A protein surface built from helices poses a mixed chemical problem. Oily and aromatic side chains lie beside charged ones, and a binder has to cover the former without stripping the latter of water and leaving them unpaired. Here the surface belongs to a DUF664 domain-containing protein from a Gammaproteobacteria bacterium, and the binder is a nanobody with the loops CDR1, CDR2 and CDR3.

Target sequence: MSAPPDDLLDQLLDLVDRLRRESADYLANPGDQQLWYNRGYANGMVLALRHLQQHDRLGDRLPDEPGAVDGHVSMPWGKAYRHGETVGRRETFEITGSKSS

Starting nanobody: QVQLVESGGGLVQAGGSLRLSCAASGFTVDTYATAWYRQAPGKEREWVAAIYSLIGSARYADSVKGRFTISRDNAKNTVYLQMNSLKPEDTAVYYCNVEAPGGDWEEESYWGQGTQVTVSA

Modelled complex:
Amino acid sequence: MSAPPDDLLDQLLDLVDRLRRESADYLANPGDQQLWYNRGYANGMVLALRHLQQHDRLGDRLPDEPGAVDGHVSMPWGKAYRHGETVGRRETFEITGSKSS
Amino acid sequence: QVQLVESGGGLVQAGGSLRLSCAASGFTVDTYATAWYRQAPGKEREWVAAIYSLIGSARYADSVKGRFTISRDNAKNTVYLQMNSLKPEDTAVYYCNVEAPGGDWEEESYWGQGTQVTVSA
Repeated sequence: MSAPPDDLLDQLLDLVDRLRRESADYLANPGDQQLWYNRGYANGMVLALRHLQQHDRLGDRLPDEPGAVDGHVSMPWGKAYRHGETVGRRETFEITGSKSS
Repeated sequence: QVQLVESGGGLVQAGGSLRLSCAASGFTVDTYATAWYRQAPGKEREWVAAIYSLIGSARYADSVKGRFTISRDNAKNTVYLQMNSLKPEDTAVYYCNVEAPGGDWEEESYWGQGTQVTVSA
């Protein structure tokens, strides 16, 4: 599986950093479904890049805590996070032209 | 509620150009990926192009690369398909599509009514 181009990876990582900065307080803002979606989207990107073996480029950009949203999974904002995570992961794979295997 | 309305189709001679519009409501066009599909009579609907959500990059089917360009105008909440160097093989009803959450945040597929593009030889 070929590595994504460096300039594409820079663009993806810049987006991750921006979305995470803008959504840093999402846990304190239940009801802001767009904020939770954006946070999930960024997490999905990180998960996809980890699957693509981009650990060196990711650096200290870890996935969100596995249990961070567990108490919210039935609420609209928790569902928004999960949906964003799915979309962010999927789109990162599609843009890099990669498969999940 | 999500609604998509296509426009800009018509009759054009081969080699000509058209710009299709997909006006969206019920979501912002930069939140979810928006795609164009087309369907010729008697054929299956085929994917043509997509512009991705927050990343904003575009992808194209091989048959249209270099001739078609997808873009969006976030202020007008509209996605465009610029079609240049049109061929008779491009004749189809063109649909825009979004995969966005419904009321339960489960992903649902939304389609417009379509706009006819006819390319004469």

All structures and binding outcomes here are computed predictions, not measurements. Residues are numbered sequentially along each chain, without an antibody scheme. Swaps are always in the nanobody, and the partners they touch are always on the target. Each variant is compared with the working design, the best so far, and its swaps are kept only if it does better.

The first variant is I55K, in CDR2. The starting nanobody cannot be placed reliably on the target, so I55 has no assignable partners. The modelled interface deteriorates. The variant's placement is also uncertain, leaving no contacts to explain the result.

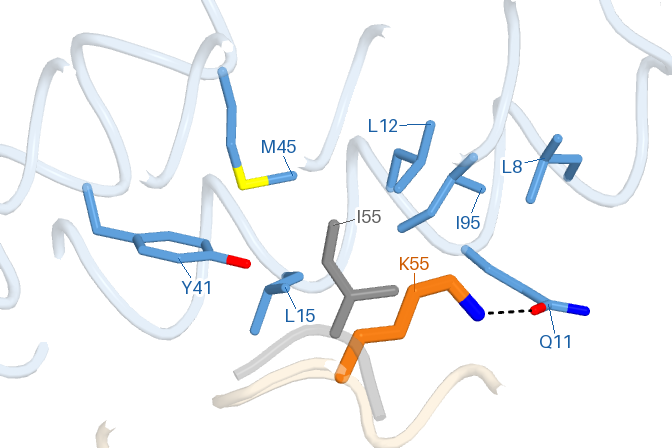
I55K, with the old side chain gray, the new one orange and target residues including L12, L15 and Y41 blue. The close-ups each come from a single predicted structure, whose polar contacts are dashed; the text follows the consensus of the predictions, so the two can differ.

Next, T31L in CDR1 accompanies I55D, again with no known contacts for the old residues. Here too the modelled interface deteriorates, and no dependable pose emerges. Both charges have now fared poorly at position 55, which hints at a nonpolar preference, although T31L may contribute.

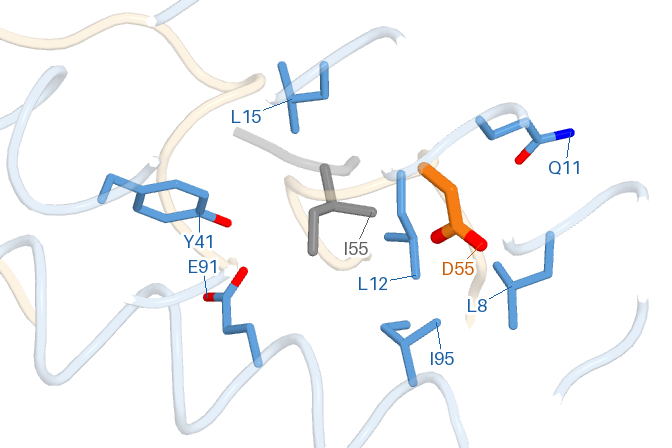
I55D near the target's L12, L15, Y41 and E91.

Y52M and S57I replace two CDR2 residues whose partners are likewise undefined. The modelled interface improves, and this variant becomes the working design. A pose now appears, with M52 against the target's E91, E94 and I95, and I57 also against I95. Trading hydroxyl-bearing side chains for nonpolar ones plausibly helps cover that isoleucine, but the credit belongs to the pair.

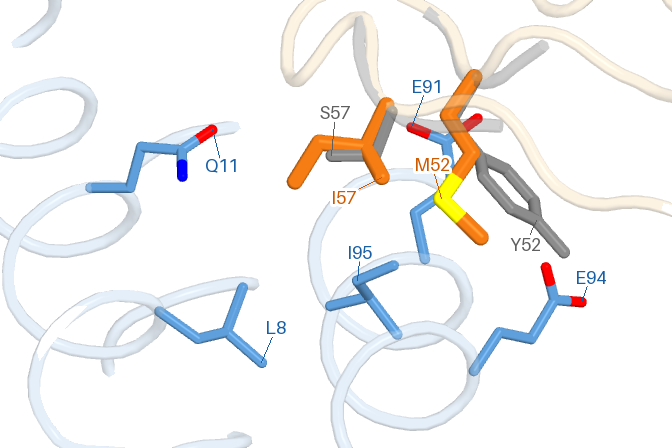
Y52M and S57I beside the target's E91, E94 and I95.

Y32F removes the hydroxyl from a CDR1 ring that rests on the target's Y37. The modelled interface is essentially unchanged, so tyrosine stays. F32 only grazes Y37, and the hydroxyl seems to matter little in this setting.

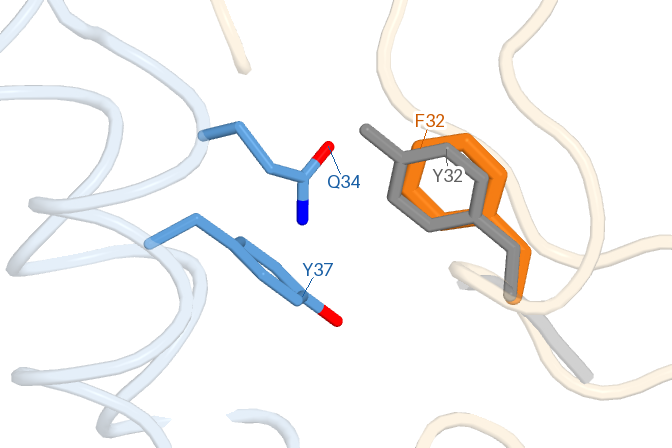
Y32F with the target's Q34 and Y37.

The following variant combines S53G, R59H and S109N. In CDR2, S53 hydrogen-bonds to the target's E91 through both backbone and side chain, while R59 lies against E94 and I95 and forms a salt bridge with E94. S109, in CDR3, has no lasting partner. The modelled interface improves greatly, and all three swaps carry forward. G53 keeps the backbone bond, H59 keeps the packing and hydrogen-bonds to E94, and N109 remains unengaged. The binder's L54 also gains a backbone hydrogen bond to Y41. Glycine may let the loop settle closer, though no swap is isolated.

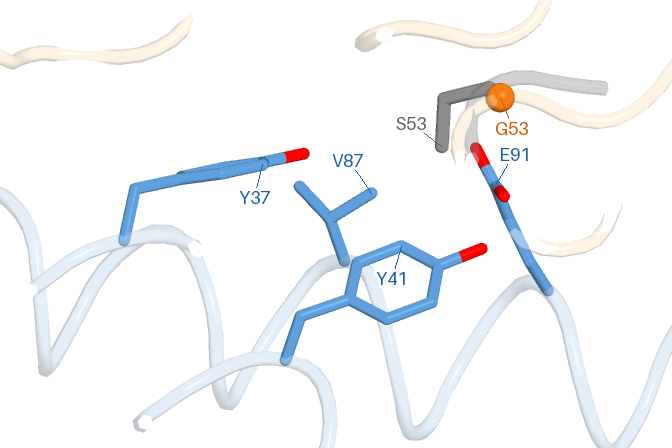
S53G among the target's Y37, Y41, V87 and E91.

A50K, G53D and I57F all fall in CDR2, where A50 brushes the target's E94, G53 bonds to E91 and I57 touches Q11 and I95. The modelled interface holds about level, and the swaps are set aside. K50 forms salt bridges with E91 and E94 but approaches the positive R90. D53 keeps the backbone bond and adds Y37 and Y41, while F57 meets L8 and I95. In CDR1, T31 and F32's counterpart Y32 lose Y37 as V29 picks it up. Gains and costs may simply cancel.

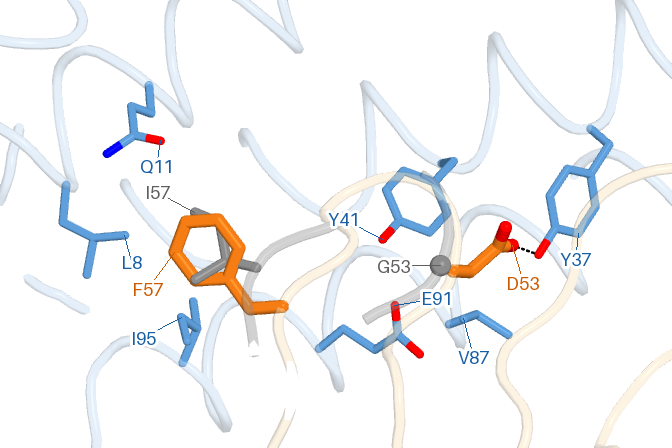
G53D and I57F with target residues including L8, Y37, Y41 and I95.

G103E puts an acid at a CDR3 position that has no persistent contact with the target. The modelled interface improves, and E103 joins the working design. The glutamate finds no steady partner either, so the contacts do not explain the gain.

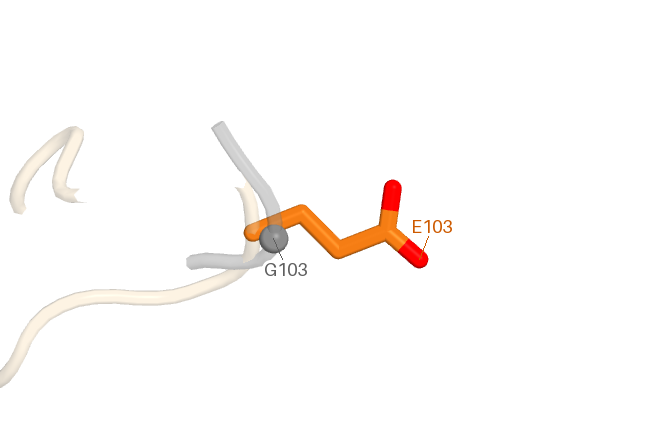
G103E, with no target residue near enough to draw.

T31H and A33D in CDR1 come with I55V. T31 lies against the target's Y37 and makes a backbone hydrogen bond to it, and A33 makes one to E91. I55 nestles among L12, L15, Y41, M45 and E91, with a backbone bond to Y41. The modelled interface deteriorates sharply. H31 moves to Q34, D33 sits near the like-charged E91, and V55 reaches only L15 and I95. The binder's G53 and L54 lose their backbone bonds too. Charge repulsion and an underfilled hydrophobic patch are both plausible causes.

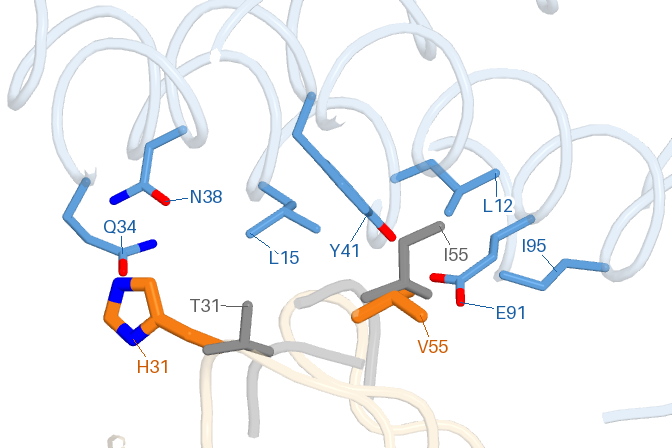
I55V and T31H with target residues including L15, Q34, Y41 and I95.

Y32F returns, now with E99P in CDR3. Y32 leans on the target's Y37, and E99 forms a salt bridge with R90. With this pair the modelled interface improves, and both swaps enter the working design. F32 still contacts Y37, whereas P99 scarcely reaches R90, so that salt bridge appears dispensable. Proline may help by restraining the loop. The earlier neutral result for Y32F points that way, but it comes from a different background.

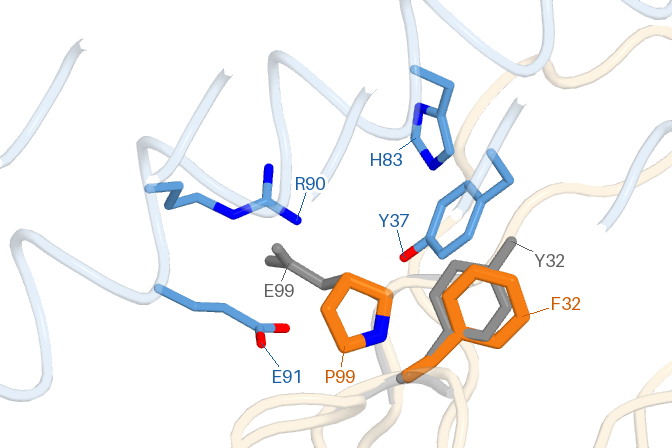
Y32F and E99P near the target's Y37, H83, R90 and E91.

G53L and L54W enlarge neighbouring CDR2 residues. G53 has its backbone bond to the target's E91, and L54 fits against L19, Y37, N38 and Y41, with a backbone bond to Y41. The modelled interface deteriorates badly. The nanobody shifts, putting L53 on L19 and Y41 and W54 on L15, L19 and E22. Both backbone bonds disappear, and the binder's T31 leaves Y37. The added bulk probably prevents the loop from seating as before.

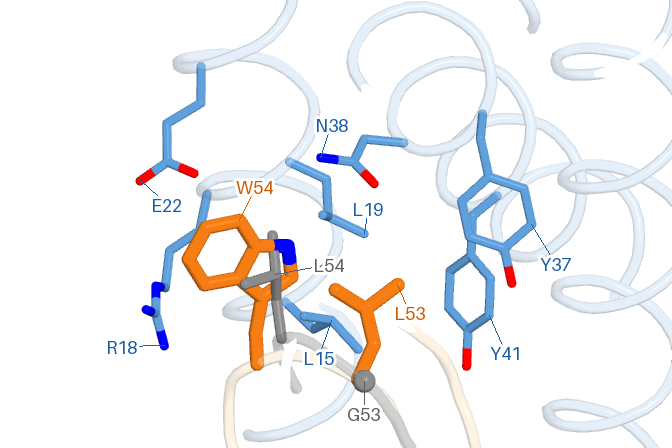
L54W and G53L, with the old binder laid onto the new pose, near the target's L15, L19, E22 and Y41.

Another variant joins L54Y, I57P and P101A. L54 occupies its site between the target's L19 and tyrosines, I57 touches Q11 and I95, and P101 in CDR3 rests on H83. The modelled interface deteriorates severely, and the nanobody can no longer be placed with confidence. A larger ring at 54 or a backbone-constraining proline at 57 could disturb CDR2, but there are no contacts to check.

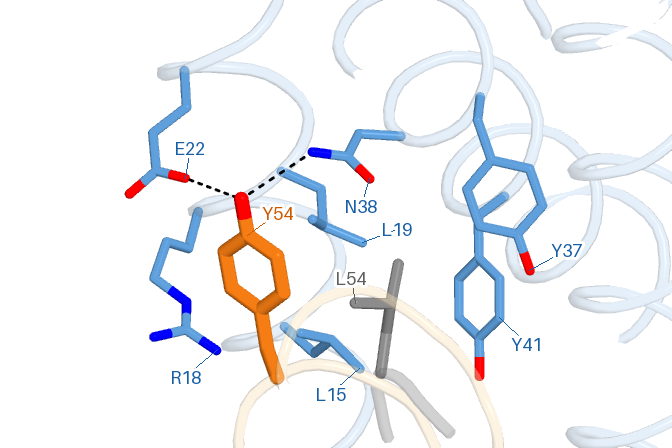
L54Y with target residues including L19, Y37, N38 and Y41.

A33G, M52G and W105F shrink one side chain in each loop. A33 just reaches the target's E91, and M52 covers E91, E94 and I95. W105 hydrogen-bonds to Q33 and spreads across Q33, Y37, K79, A80 and H83. The modelled interface deteriorates by a wide margin. G33 gains a backbone bond to E91, but G52 hardly meets that residue and F105 retains only K79. The binder's D104 also loses its salt bridge to K79. Lost packing at 52, 105 or both is the likely cost.

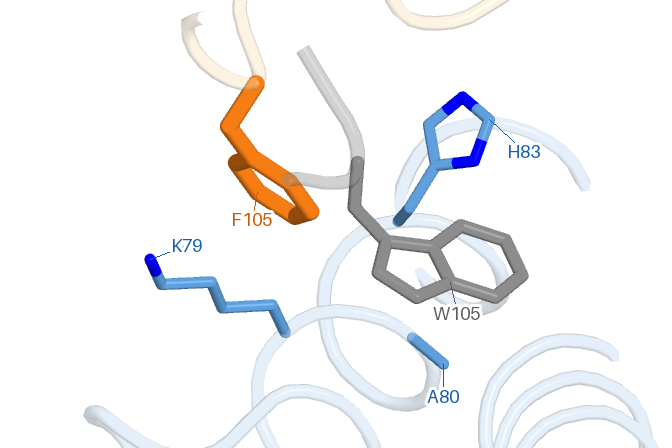
W105F, with the old binder laid onto the new pose, beside the target's K79, A80 and H83.

L54I, on its own, rearranges the side chain that contacts the target's L19, Y37, N38 and Y41. The modelled interface deteriorates greatly. I54 gains L15 but gives up N38 and the backbone bond to Y41. Along the loop, M52 loses I95, G53 loses its bond to E91 and I57 loses Q11. Leucine and isoleucine have the same atoms and similar hydrophobicity, but isoleucine branches next to the backbone. That difference in shape seems enough to unsettle much of CDR2.

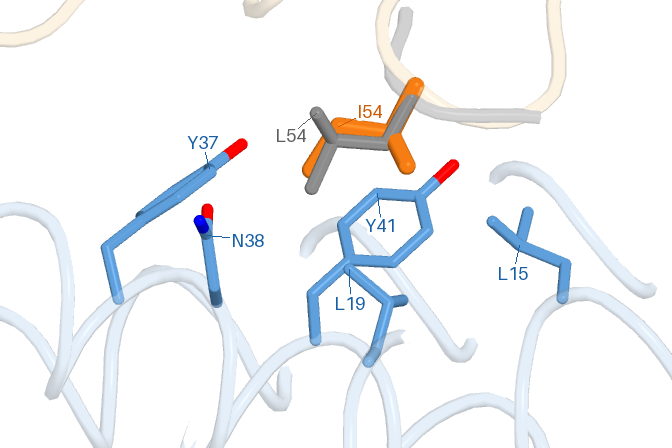
L54I among the target's L15, L19, Y37, N38 and Y41.

M52L puts a branched side chain where methionine lies across the target's E91, E94 and I95. There is little change in the modelled interface, and the working design keeps methionine. L52 holds E91 and I95, although the backbone bonds from T31 to Y37 and from L54 to Y41 drop out. Position 52 apparently accepts either medium-sized nonpolar residue, and losing those bonds need not be costly.

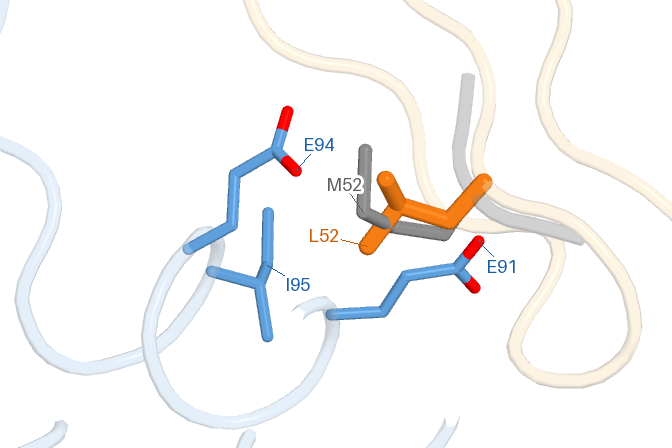
M52L against the target's E91, E94 and I95.

P99W and W105I together move a tryptophan within CDR3. P99 only skims the target's R90, while W105 spans from Q33 and Y37 to K79, A80 and H83. The modelled interface deteriorates steeply. W99 finds T86, V87 and R90, and CDR1 gains contacts, but I105 keeps only H83 and the binder's D104 again parts from K79. New packing elsewhere does not seem to replace what the broad indole provides at 105.

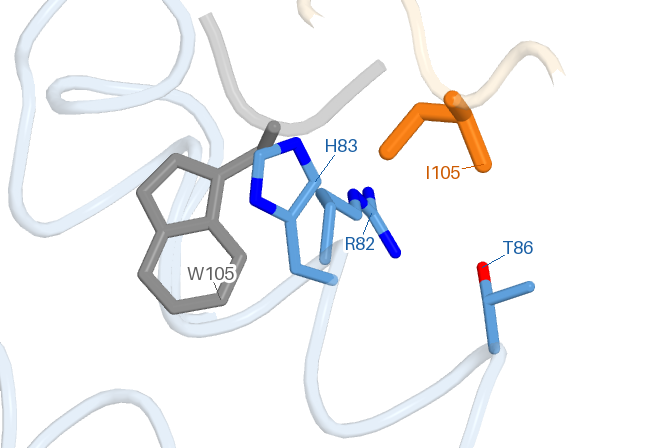
W105I, with the old binder laid onto the new pose, near the target's R82, H83 and T86.

L54D, I57Y and H59R alter CDR2. L54 sits by the target's L19 and tyrosines, I57 meets Q11 and I95, and H59 hydrogen-bonds to E94 while touching I95 and S98. Once more the modelled interface deteriorates heavily, and no reliable pose remains. Burying a carboxylate in leucine's largely nonpolar site should be costly, though the other swaps may share the blame.

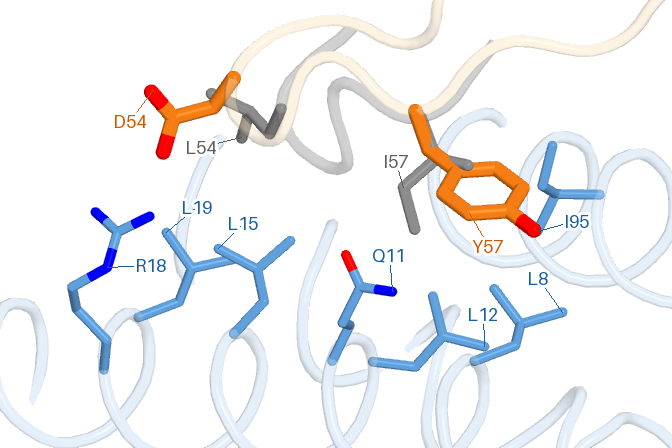
L54D and I57Y, with the variant laid onto the earlier design's pose, near the target's Q11, L15, L19 and I95.

F32L and I55F remove a ring from CDR1 and add one to CDR2. F32 contacts the target's Y37, and I55 fills the space among L12, L15, Y41, M45 and E91. The result is a large deterioration in the modelled interface. In a shifted pose, L32 faintly touches V87 and E91, F55 lies on L15, L19 and Y41, and the binder's T31 loses Y37. The new ring may fit poorly where isoleucine sat, and CDR1 may also miss its aromatic contact.

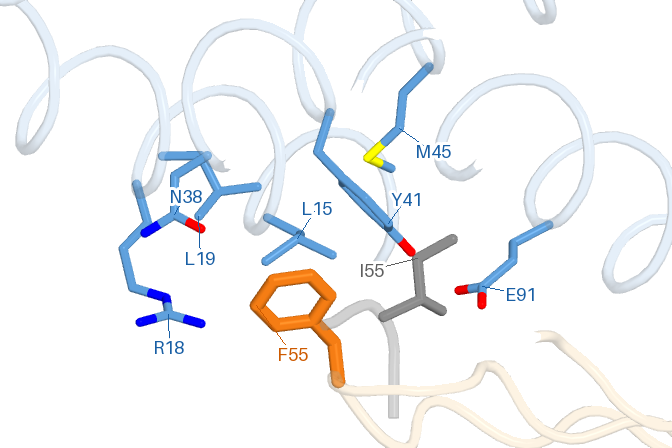
I55F with target residues including L15, L19, Y41 and M45.

L54V shortens the leucine lying against the target's L19, Y37, N38 and Y41, while P99A replaces the proline at the edge of R90. The modelled interface deteriorates markedly. V54 touches L15, L19 and Y41, and A99 has no stable partner. The binder's M52 loses I95, G53 its bond to E91, and I55 its contact with M45. Valine also branches next to the backbone, and the resemblance to L54I suggests a shared cause, without clearing P99A.

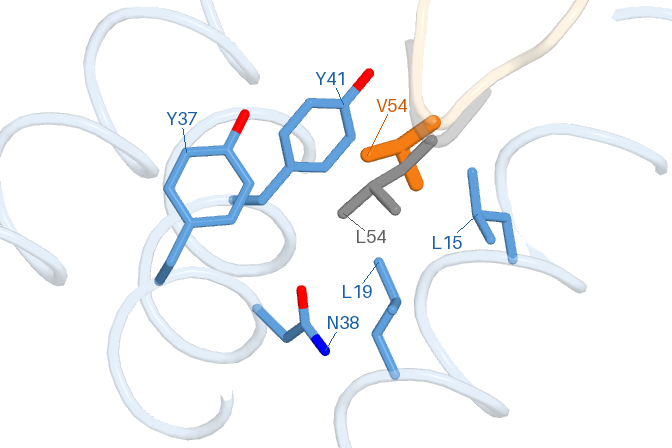
L54V beside the target's L15, L19, Y37, N38 and Y41.

L54I reappears with I55L and D104S. L54 and I55 together cover the target's patch around L12, L15, L19, Y41 and M45, and D104 in CDR3 pairs with K79. The modelled interface deteriorates strongly. I54 again misses N38, L55 misses M45, and S104 hardly reaches K79. Hydrogen bonds from CDR2 to Y41, E91 and E94 are lost. Since L54I alone does large damage, the separate effects of the other swaps remain unknown.

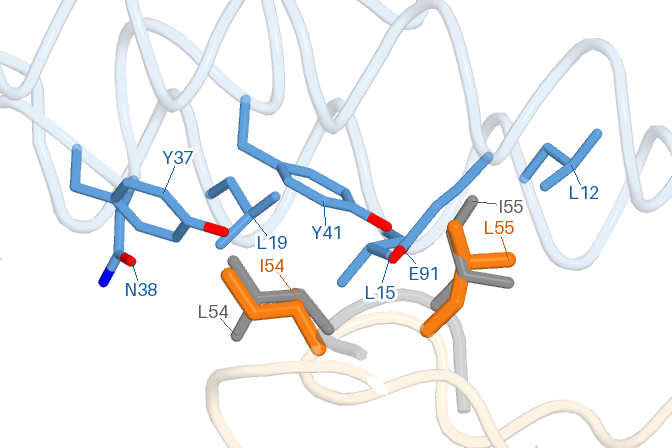
I55L and L54I among target residues including L12, L15, L19 and Y41.

The best design overall carries Y32F, Y52M, S53G, S57I, R59H, E99P, G103E and S109N. Its modelled interface is far better than that of the start and is predicted with confidence.

Final nanobody: QVQLVESGGGLVQAGGSLRLSCAASGFTVDTFATAWYRQAPGKEREWVAAIMGLIGIAHYADSVKGRFTISRDNAKNTVYLQMNSLKPEDTAVYYCNVPAPGEDWEEENYWGQGTQVTVSA

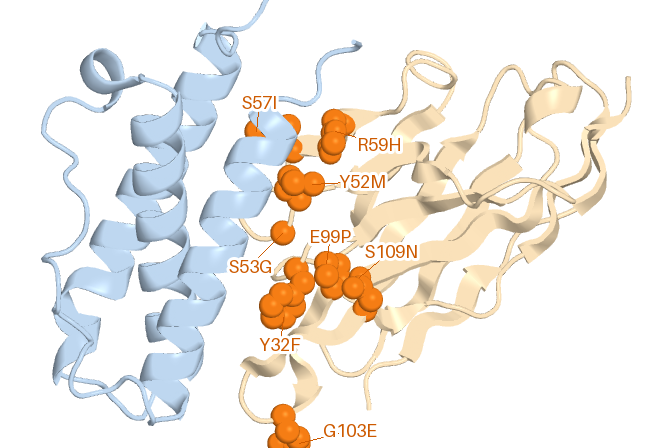
The final complex, with the target pale blue, the binder pale orange and side chains that differ from the start as orange spheres.

The predictions favor a binder that brings closely fitted aliphatic side chains to this target through CDR2. Leucine at 54 lies against the target's L19, Y37, N38 and Y41, and isoleucine at 55 against L12, L15, Y41 and M45. The case for L54 is the firmest, because a single swap tests it. Methionine or leucine at 52 and isoleucine at 57 cover the target's I95. Around this packing, G53 makes a backbone bond to E91 and H59 hydrogen-bonds to E94.

The other loops extend the predicted interface. In CDR1, T31 and an aromatic ring at 32 meet the target's Y37. In CDR3, tryptophan at 105 bridges from Q33 to H83, P101 rests on H83, and the acids D104 and E107 pair with K79 and R90. P99 and E103 belong to the favored design despite making little or no contact.

The predictions argue against branching next to the backbone at 54. Mostly on the evidence of combined swaps, they also disfavor charges, aromatic rings or valine at 54 and 55, glycine at 52, a smaller residue at 105, and an acid at 33 facing the target's E91. At the center of this modelled site, a side chain needs to match in shape as well as in hydrophobicity.